# Fitting a helical minibinder to a cysteinyl-tRNA ligase domain

This site asks a binder to do two kinds of chemistry at once. Its helices present aliphatic and aromatic side chains that need covering, while the neighbouring loops expose backbone groups, amides and carboxylates that need partners if they lose their water.

The target is a cysteinyl-tRNA ligase anticodon binding domain-containing protein from Pseudomonadota, and the binder has 85 residues and three helices. All structures and binding outcomes here are computed, not measured.

Target sequence: MSAHYKQPLDWNDKLINDCQNTLDKWYRVYSSDKKSVQVTEEVLKPLYEDLNTPGYIANLHQLYEKANKGDNKELFISACKFIGLFNEDKKQWEKYKKDKASISESEINNKIDLRNKARANKDYKEADRIRDELLDKGVLIEDKDGKTLWKFK

Starting binder: QSFLLAFLRILREFNREDDPDFRFHYQIMALAALEALAAFEAPPDDDGDDPDDSDDDLEDFIEAVAERFADFFEEMRRRRRRRRS

Predicted structure:
Amino acid sequence: MSAHYKQPLDWNDKLINDCQNTLDKWYRVYSSDKKSVQVTEEVLKPLYEDLNTPGYIANLHQLYEKANKGDNKELFISACKFIGLFNEDKKQWEKYKKDKASISESEINNKIDLRNKARANKDYKEADRIRDELLDKGVLIEDKDGKTLWKFK
Amino acid sequence: QSFLLAFLRILREFNREDDPDFRFHYQIMALAALEALAAFEAPPDDDGDDPDDSDDDLEDFIEAVAERFADFFEEMRRRRRRRRS
């Protein structure tokens, strides 16, 4: 295939954060002691149609709203698991939320400023410690053109 | 067989890692891929005669997602290898 390569669709930090927030909400309904049920044909139907991803997503959100009111949690959980969601139990997800909640965007920027000061003072051990701390909290940093950029991994 | 089901099956191969960090990030990335794919599938507002390139753009999207997953999991494997070496 020659030269007509196009840029991928916009896979960005806002999309990732919105999806994490959705999973946070959905995990509030999740219970590991619920047995799997067969996902109904009506819920699965969009997966077997050509290009009907919006239909399945709409079904999951509708099932979530019912499950959040105490209606048919098992079907919602099973439909999510069908596409690979809920592959961690709630305890592990809550641990991640606590780890992430201990570092906000303002804390990340503050630690980057501290790292910049450490490098200016030639304290490369401290700069490496800060980089490792950010990485342990899920933050990647990159030094480019005299600036330090960051993103969640 | 739906393209979405085939795509989800490929993503699930990445979900076989035991490391909770892999499994956590898989869920976020998988839902993000589905949301972006759903936006990509939306019918056009007008005549829907926009260029044409929708099948190529979809394939490019799938490749970009697969690359992002592969890059992430390779980095996590490098971290584990370094700690064991």

Each design is made from the current lead, initially the starting binder. Mutations are always in the binder, and target residues are identified as such.

## 1. L5->M

L5, in helix 1, rests against target L47 and Y48. In the computational screen, L5->M is predicted to leave binding about unchanged, so the starting binder remains the lead. Methionine reaches the same residues, suggesting that either hydrophobic side chain can cover this patch.

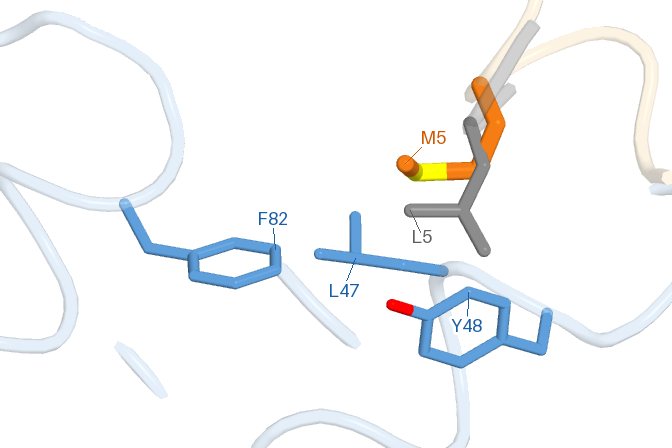
L5->M beside target L47, Y48 and F82, with the old side chain gray, the new one orange and target residues blue. Here and below, any dashes link polar atoms that lie close in one sampled model; the discussion ignores those that don't recur across predictions.

## 2. D21->E

D21, early in helix 2, has no consistent contact with the target. Predicted binding after D21->E is better than that of the current lead, and the mutation is kept. Glutamate now lies against target Y96. The charge is the same, so the extra methylene probably helps by extending its reach.

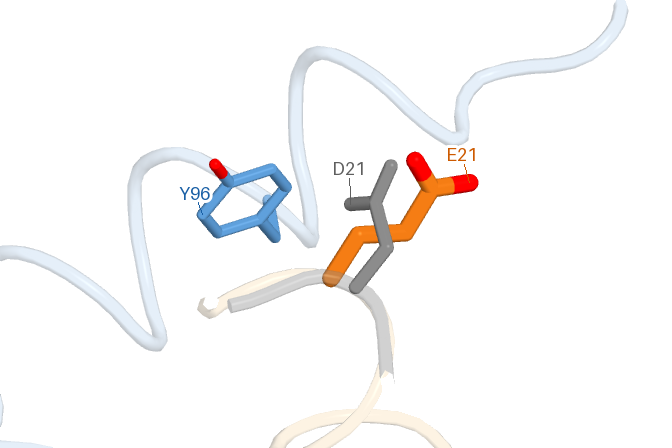
D21->E with target Y96.

## 3. L34->I

L34 sits in helix 2 against target T53. Set against the current lead, L34->I is predicted to bind far worse and is dropped. No reliable bound arrangement emerges, so there are no new contacts to interpret. Branching at the beta carbon may suit the helix or its packing poorly.

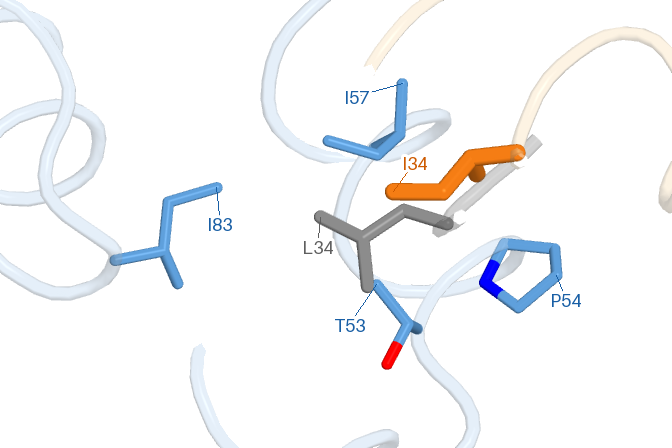
L34->I with target T53, P54, I57 and I83.

## 4. Q1->S + L4->I + F24->I + R68->E

The terminal Q1 grazes target D50, and L4 in helix 1 meets target L47 and T53. F24 in helix 2 covers target W93, Y96 and K100, while R68 in helix 3 leans on target W11. This design is modelled as a worse binder than the current lead and is set aside.

The binder shifts. I24 contacts target E88, Q92, W93 and Y96, and E68 stays on target W11. However, I4 moves to target L51, and binder L5 and L8 lose their hydrophobic partners. Displacement of helix 1 could explain the loss, though no single mutation can be blamed.

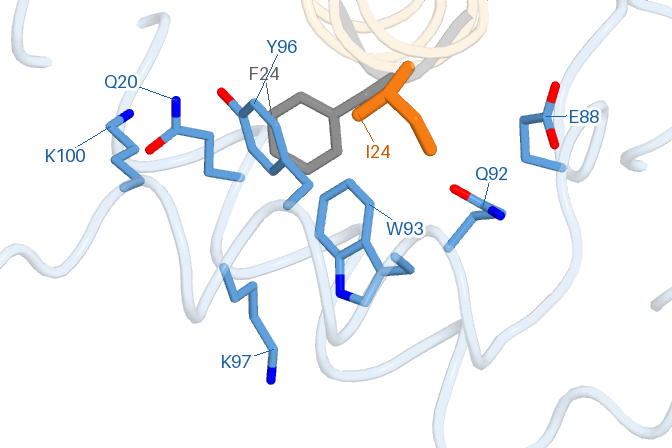
F24->I with target residues including E88, Q92, W93 and Y96.

## 5. S2->E + R23->L + F24->L + E35->I

S2, just before helix 1, brushes target D50. In helix 2, R23 hydrogen-bonds to the backbone of target N87 and forms a salt bridge with target E88. F24 covers target W93, Y96 and K100, and E35 touches target I57.

Predicted binding falls sharply, and the current lead stands. The variant cannot be placed with confidence. Leucine cannot make arginine's polar bonds, and E2 may be repelled by target D50, but these effects are not separated here.

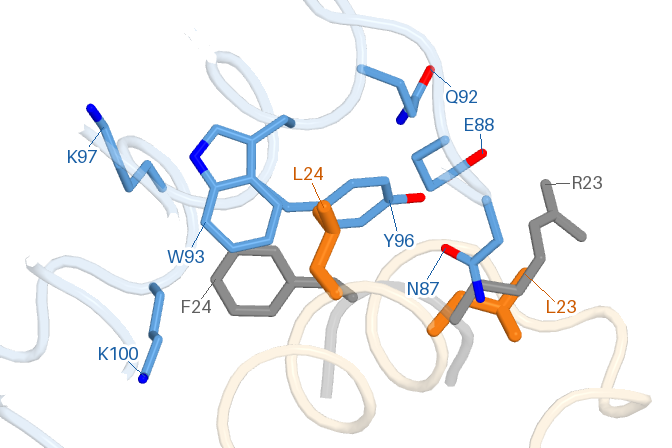
F24->L and R23->L laid onto the earlier pose, near target N87, E88, W93 and Y96.

## 6. F24->I

Here F24, against target W93, Y96 and K100, changes alone. The screen predicts that F24->I strengthens binding, making this the current lead.

I24 keeps target W93 and Y96 and adds target E88 and Q92. Binder H25 and I28 now reach target Y96, although E21 lets go of it. The smaller hydrophobe probably allows the helix to settle more closely. This also suggests that the loss in design 4 involved the accompanying mutations.

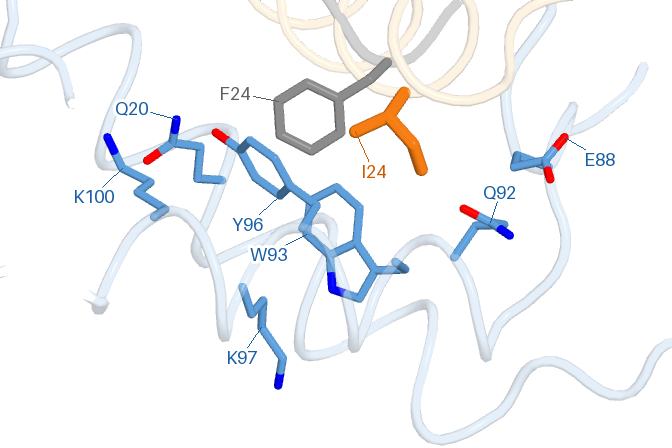
F24->I among target E88, Q92, W93, Y96 and K100.

## 7. E41->V

E41, late in helix 2, touches target L51 and hydrogen-bonds to both the backbone and side chain of target T53. After E41->V, computed binding is worse than that of the current lead, so glutamate stays. Valine contacts target L51 and P54, but its side chain cannot accept hydrogen bonds. Nonpolar contact apparently does not repay their loss.

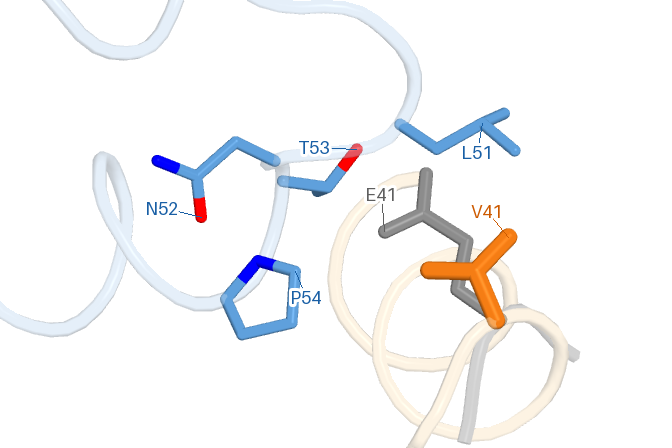
E41->V with target L51, N52, T53 and P54.

## 8. Q1->S + A33->L + D57->L + R68->Y

Q1 and the helix 3 residue D57 have no steady partners, while A33 in helix 2 and R68 both touch target W11. Compared with the current lead, this design is predicted to bind far worse and is discarded.

Y68 retains target W11, but L33 only skims it, and L57 hardly reaches target L9. The binder moves, pulling S2 and L4 off target L47. Leucine may be too large for alanine's space, although that mutation is not isolated.

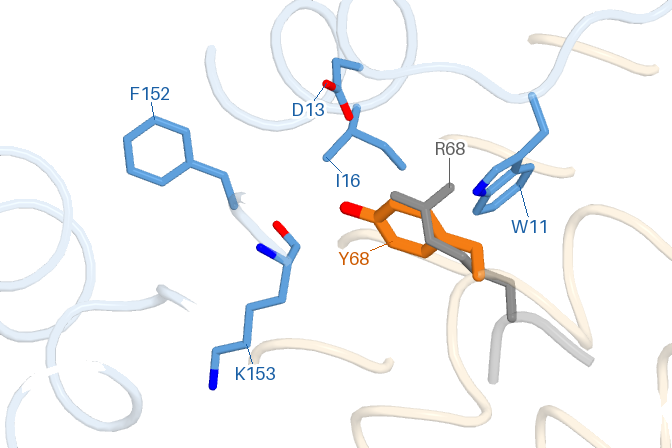
R68->Y near target W11, D13 and I16, with the old binder laid onto the new pose.

## 9. D55->R

D55, in helix 3, makes no lasting contact with the target. The D55->R variant is expected to be a worse binder than the current lead and is not kept. Arginine does form a salt bridge with target D50, but binder F69 loses target W11 and E35 loses target L15. An ion pair that is probably solvent-exposed may be worth less than that packing.

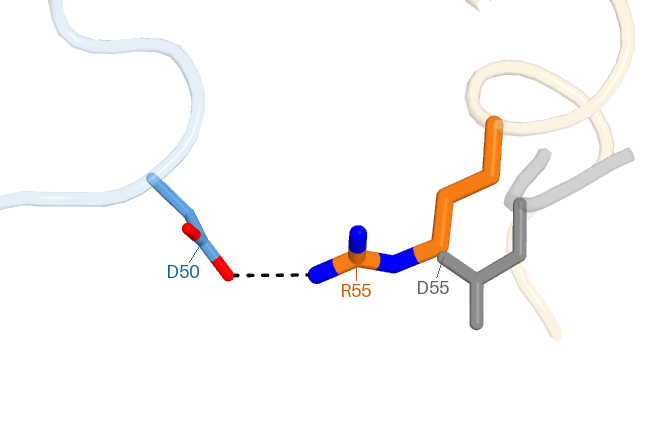
D55->R with target D50.

## 10. P20->L

P20 lies at the start of helix 2, against target E88 and Q92. With P20->L, predicted binding is down relative to the current lead, so proline remains. Leucine touches the same residues, while binder I24 loses target Q92. Proline often suits a helix's first turn, and its rigidity may help position what follows.

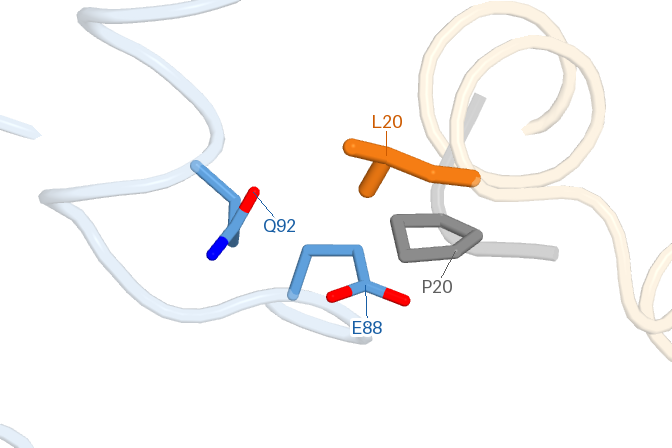
P20->L with target E88 and Q92.

## 11. L5->M + E17->D + H25->M + A30->T

L5 contacts target L47 and Y48, and H25 in helix 2 contacts target Y96. Neither the loop residue E17 nor A30 in helix 2 has a regular partner. The screen predicts stronger binding, and all four mutations pass into the current lead.

M5 extends its coverage to target F82, M25 stays on target Y96, T30 lightly touches target I83, and D17 remains unengaged. Improved hydrophobic coverage is a plausible reason. L5->M alone was neutral in design 1, however, and the credit cannot be assigned to any one change.

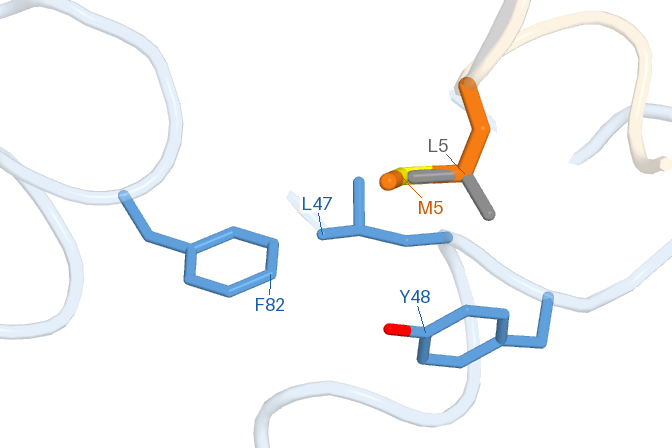
L5->M with target L47, Y48 and F82.

## 12. V65->D

V65, in helix 3, sits against target L9. Modelled binding after V65->D is far worse than that of the current lead, and valine is retained. The prediction yields no dependable complex. A carboxylate beside a leucine would give up water without gaining a partner, and it might also disturb the binder's own fold.

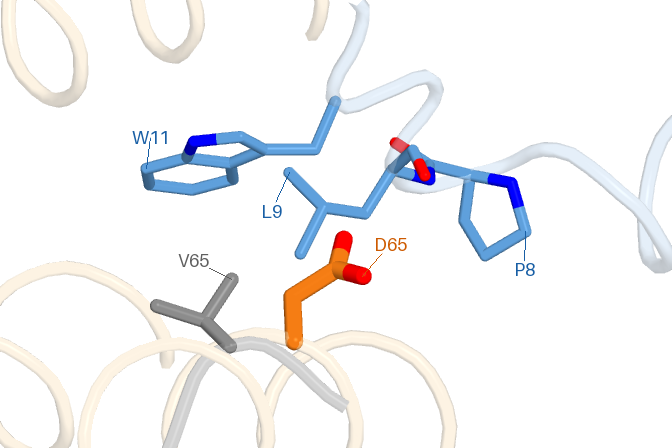
V65->D laid onto the earlier pose, with target P8, L9 and W11.

## 13. F3->E + A36->Y + F61->W + F69->M

F3 in helix 1 grazes target D50, and A36 in helix 2 grazes target L9 and L15. In helix 3, F61 covers target P8 and L9, and F69 meets target W11. Weighed against the current lead, the design has far worse predicted binding and is rejected.

Y36 contacts target L9 and hydrogen-bonds to the backbone of target Q7. W61 moves to target Y5, M69 scarcely reaches target W11, and E3 has no partner. The binder shifts, losing contacts at S2 and L4. The added bulk may lever it out of position, though the individual effects are unresolved.

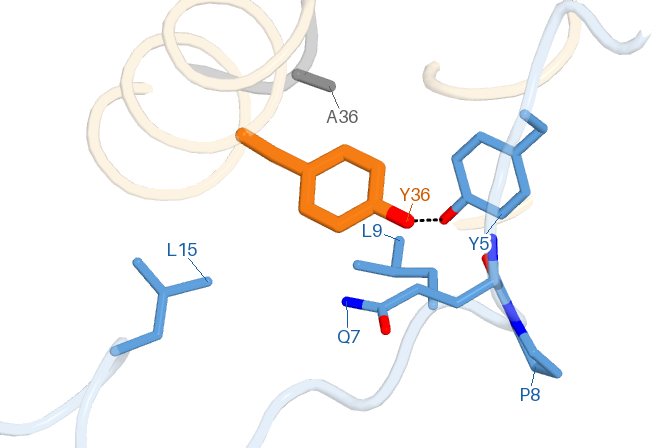
A36->Y with target Y5, Q7, P8, L9 and L15.

## 14. F40->M

F40, late in helix 2, rests on target P8. The F40->M variant is predicted to be about as good a binder as the current lead, which stays unchanged. Methionine makes only glancing contact with that proline, and binder E41 loses its bond to the backbone of target N52. Packing gained by binder P20, I24 and E35 may compensate.

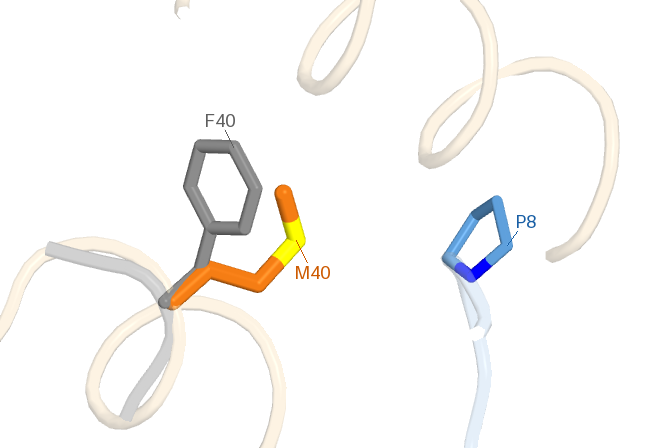
F40->M with target P8.

## 15. F3->W + L4->S + A33->V + R68->F

F3 brushes target D50, and L4 lies against target L47 and T53. A33 and R68 both contact target W11, with R68 also bonding to its backbone. Computed binding drops steeply against the current lead, and none of these mutations is kept.

V33 and F68 still meet target W11, and F68 adds target I16. W3 is unengaged, S4 only skims target L51, and binder S2 and M5 lose target L47. A loosened helix 1 and the loss of arginine's hydrogen bond could both contribute.

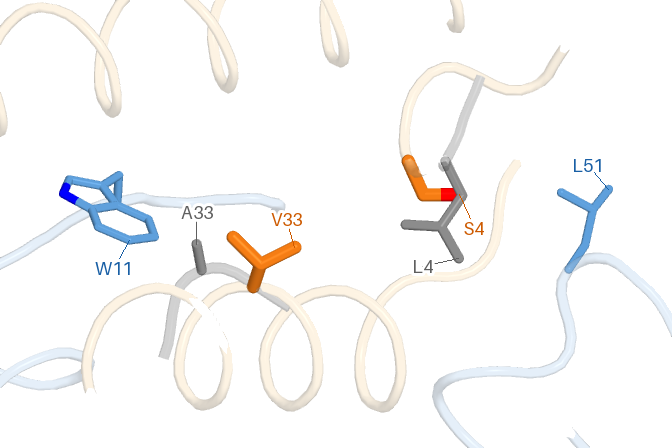
L4->S and A33->V with target W11 and L51, the old binder laid onto the new pose.

## 16. Y26->R

Y26, in helix 2, has only light contact with target G84 and N87. In the screen, Y26->R is predicted to weaken binding greatly, so the current lead holds. Arginine just reaches target N87, while binder R23 loses its packing on that residue and its bond to that residue's backbone. Tyrosine may matter mainly by supporting its neighbours.

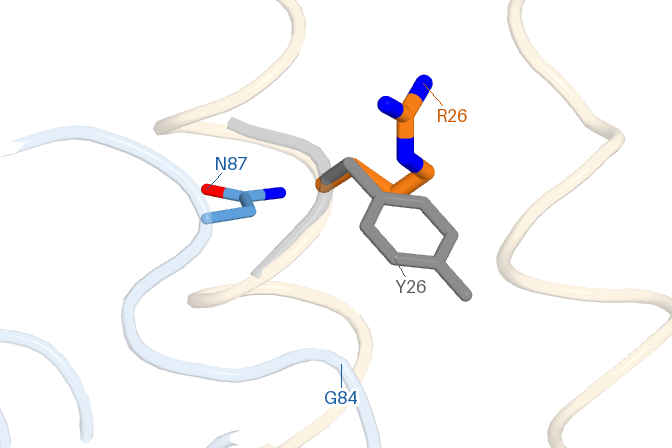
Y26->R with target G84 and N87.

## 17. Y26->A

The same tyrosine, at the edge of target G84 and N87, is trimmed to a methyl group. Predicted binding after Y26->A is far worse than that of the current lead, and it is not adopted. Alanine has no steady contact, and R23 again loses its bond to the backbone of target N87. Since a small neutral residue also fares badly, the missing tyrosine is a likelier cause than arginine's charge.

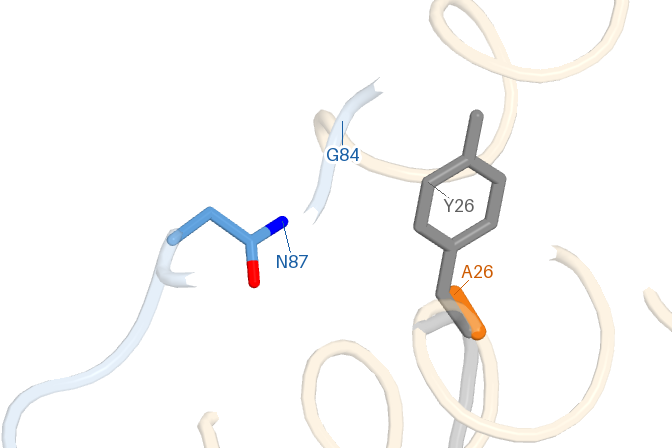
Y26->A with target G84 and N87.

## 18. Y26->F + Q27->N + E41->V + R68->K

Y26 borders target G84 and N87, and its neighbour Q27 hydrogen-bonds to target Y27, N87 and the backbone of F86. E41 bonds to target N52 and T53, and R68 to the backbone of target W11. Assessed against the current lead, this design is predicted to bind far worse and is dropped.

F26 keeps the light contacts, and N27 keeps glutamine's hydrogen-bond partners. V41 and K68 retain some packing but lose their bonds, and R23 again releases the backbone of target N87. E41->V probably contributes, given design 7. A role for the Y26 hydroxyl is possible but not isolated.

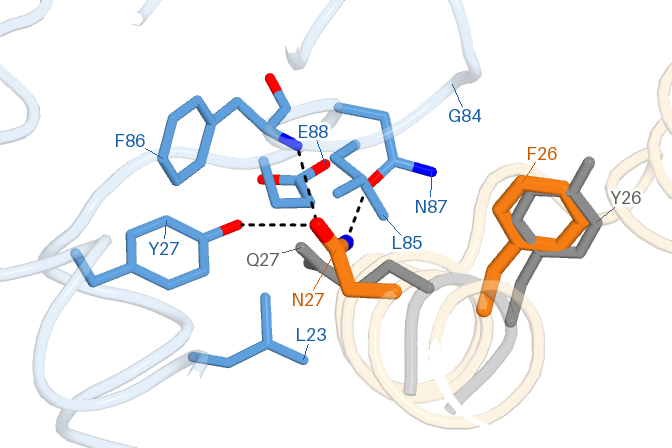
Q27->N and Y26->F near target Y27, G84, F86 and N87.

## 19. I24->E

I24 nestles against target E88, W93 and Y96. The I24->E variant is modelled as a far worse binder than the current lead, so isoleucine stays. Glutamate touches the same residues but brings its negative charge close to target E88, and binder P20, M25 and L31 lose contacts. Repulsion and the cost of burying a carboxylate are the likely reasons.

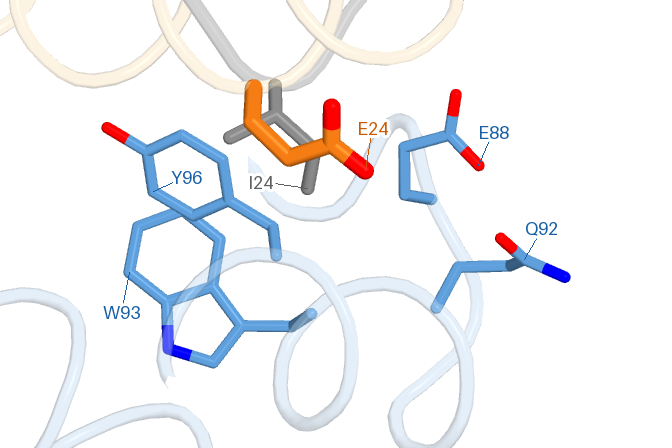
I24->E with target E88, Q92, W93 and Y96.

## What this target wants from a binder

The best overall is design 11, which carries L5->M + E17->D + D21->E + F24->I + H25->M + A30->T. It is predicted to bind far better than the starting binder, and its interface is modelled with confidence.

Final binder: QSFLMAFLRILREFNRDDDPEFRIMYQIMTLAALEALAAFEAPPDDDGDDPDDSDDDLEDFIEAVAERFADFFEEMRRRRRRRRS

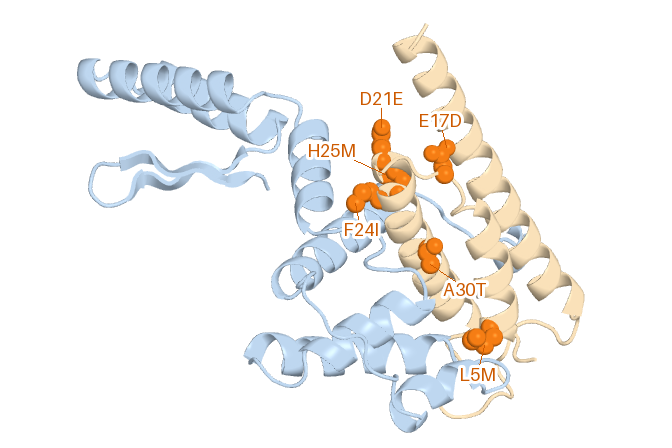
The final complex, with the target pale blue, the binder pale orange and side chains that differ from the start as orange spheres.

The predictions favor an interface built around helix 2. Position 24 prefers a compact hydrophobe against target W93 and Y96, with binder M25 and I28 alongside. Proline is favored at 20, glutamate over aspartate at 21, and leucine over isoleucine at 34. Tyrosine is preferred at 26 despite its slight direct contact.

Polar groups secure both ends of that helix. R23 and Q27 engage the loop around target N87, although neither was mutated alone, and position 41 favors a carboxylate that can bond to target T53.

The flanking helices supply mostly nonpolar coverage. Binder L4, M5 and L8 cover the patch around target L47 and I83, while F61, V65, R68 and F69 cover target P8, L9 and W11. Positions 5 and 40 tolerate methionine.

The predictions argue against acids at 24 or 65, and against trading established packing for a new salt bridge. More tentatively, because the evidence comes from combined mutations, they also discourage replacing L4 or R68 and enlarging A33 or A36.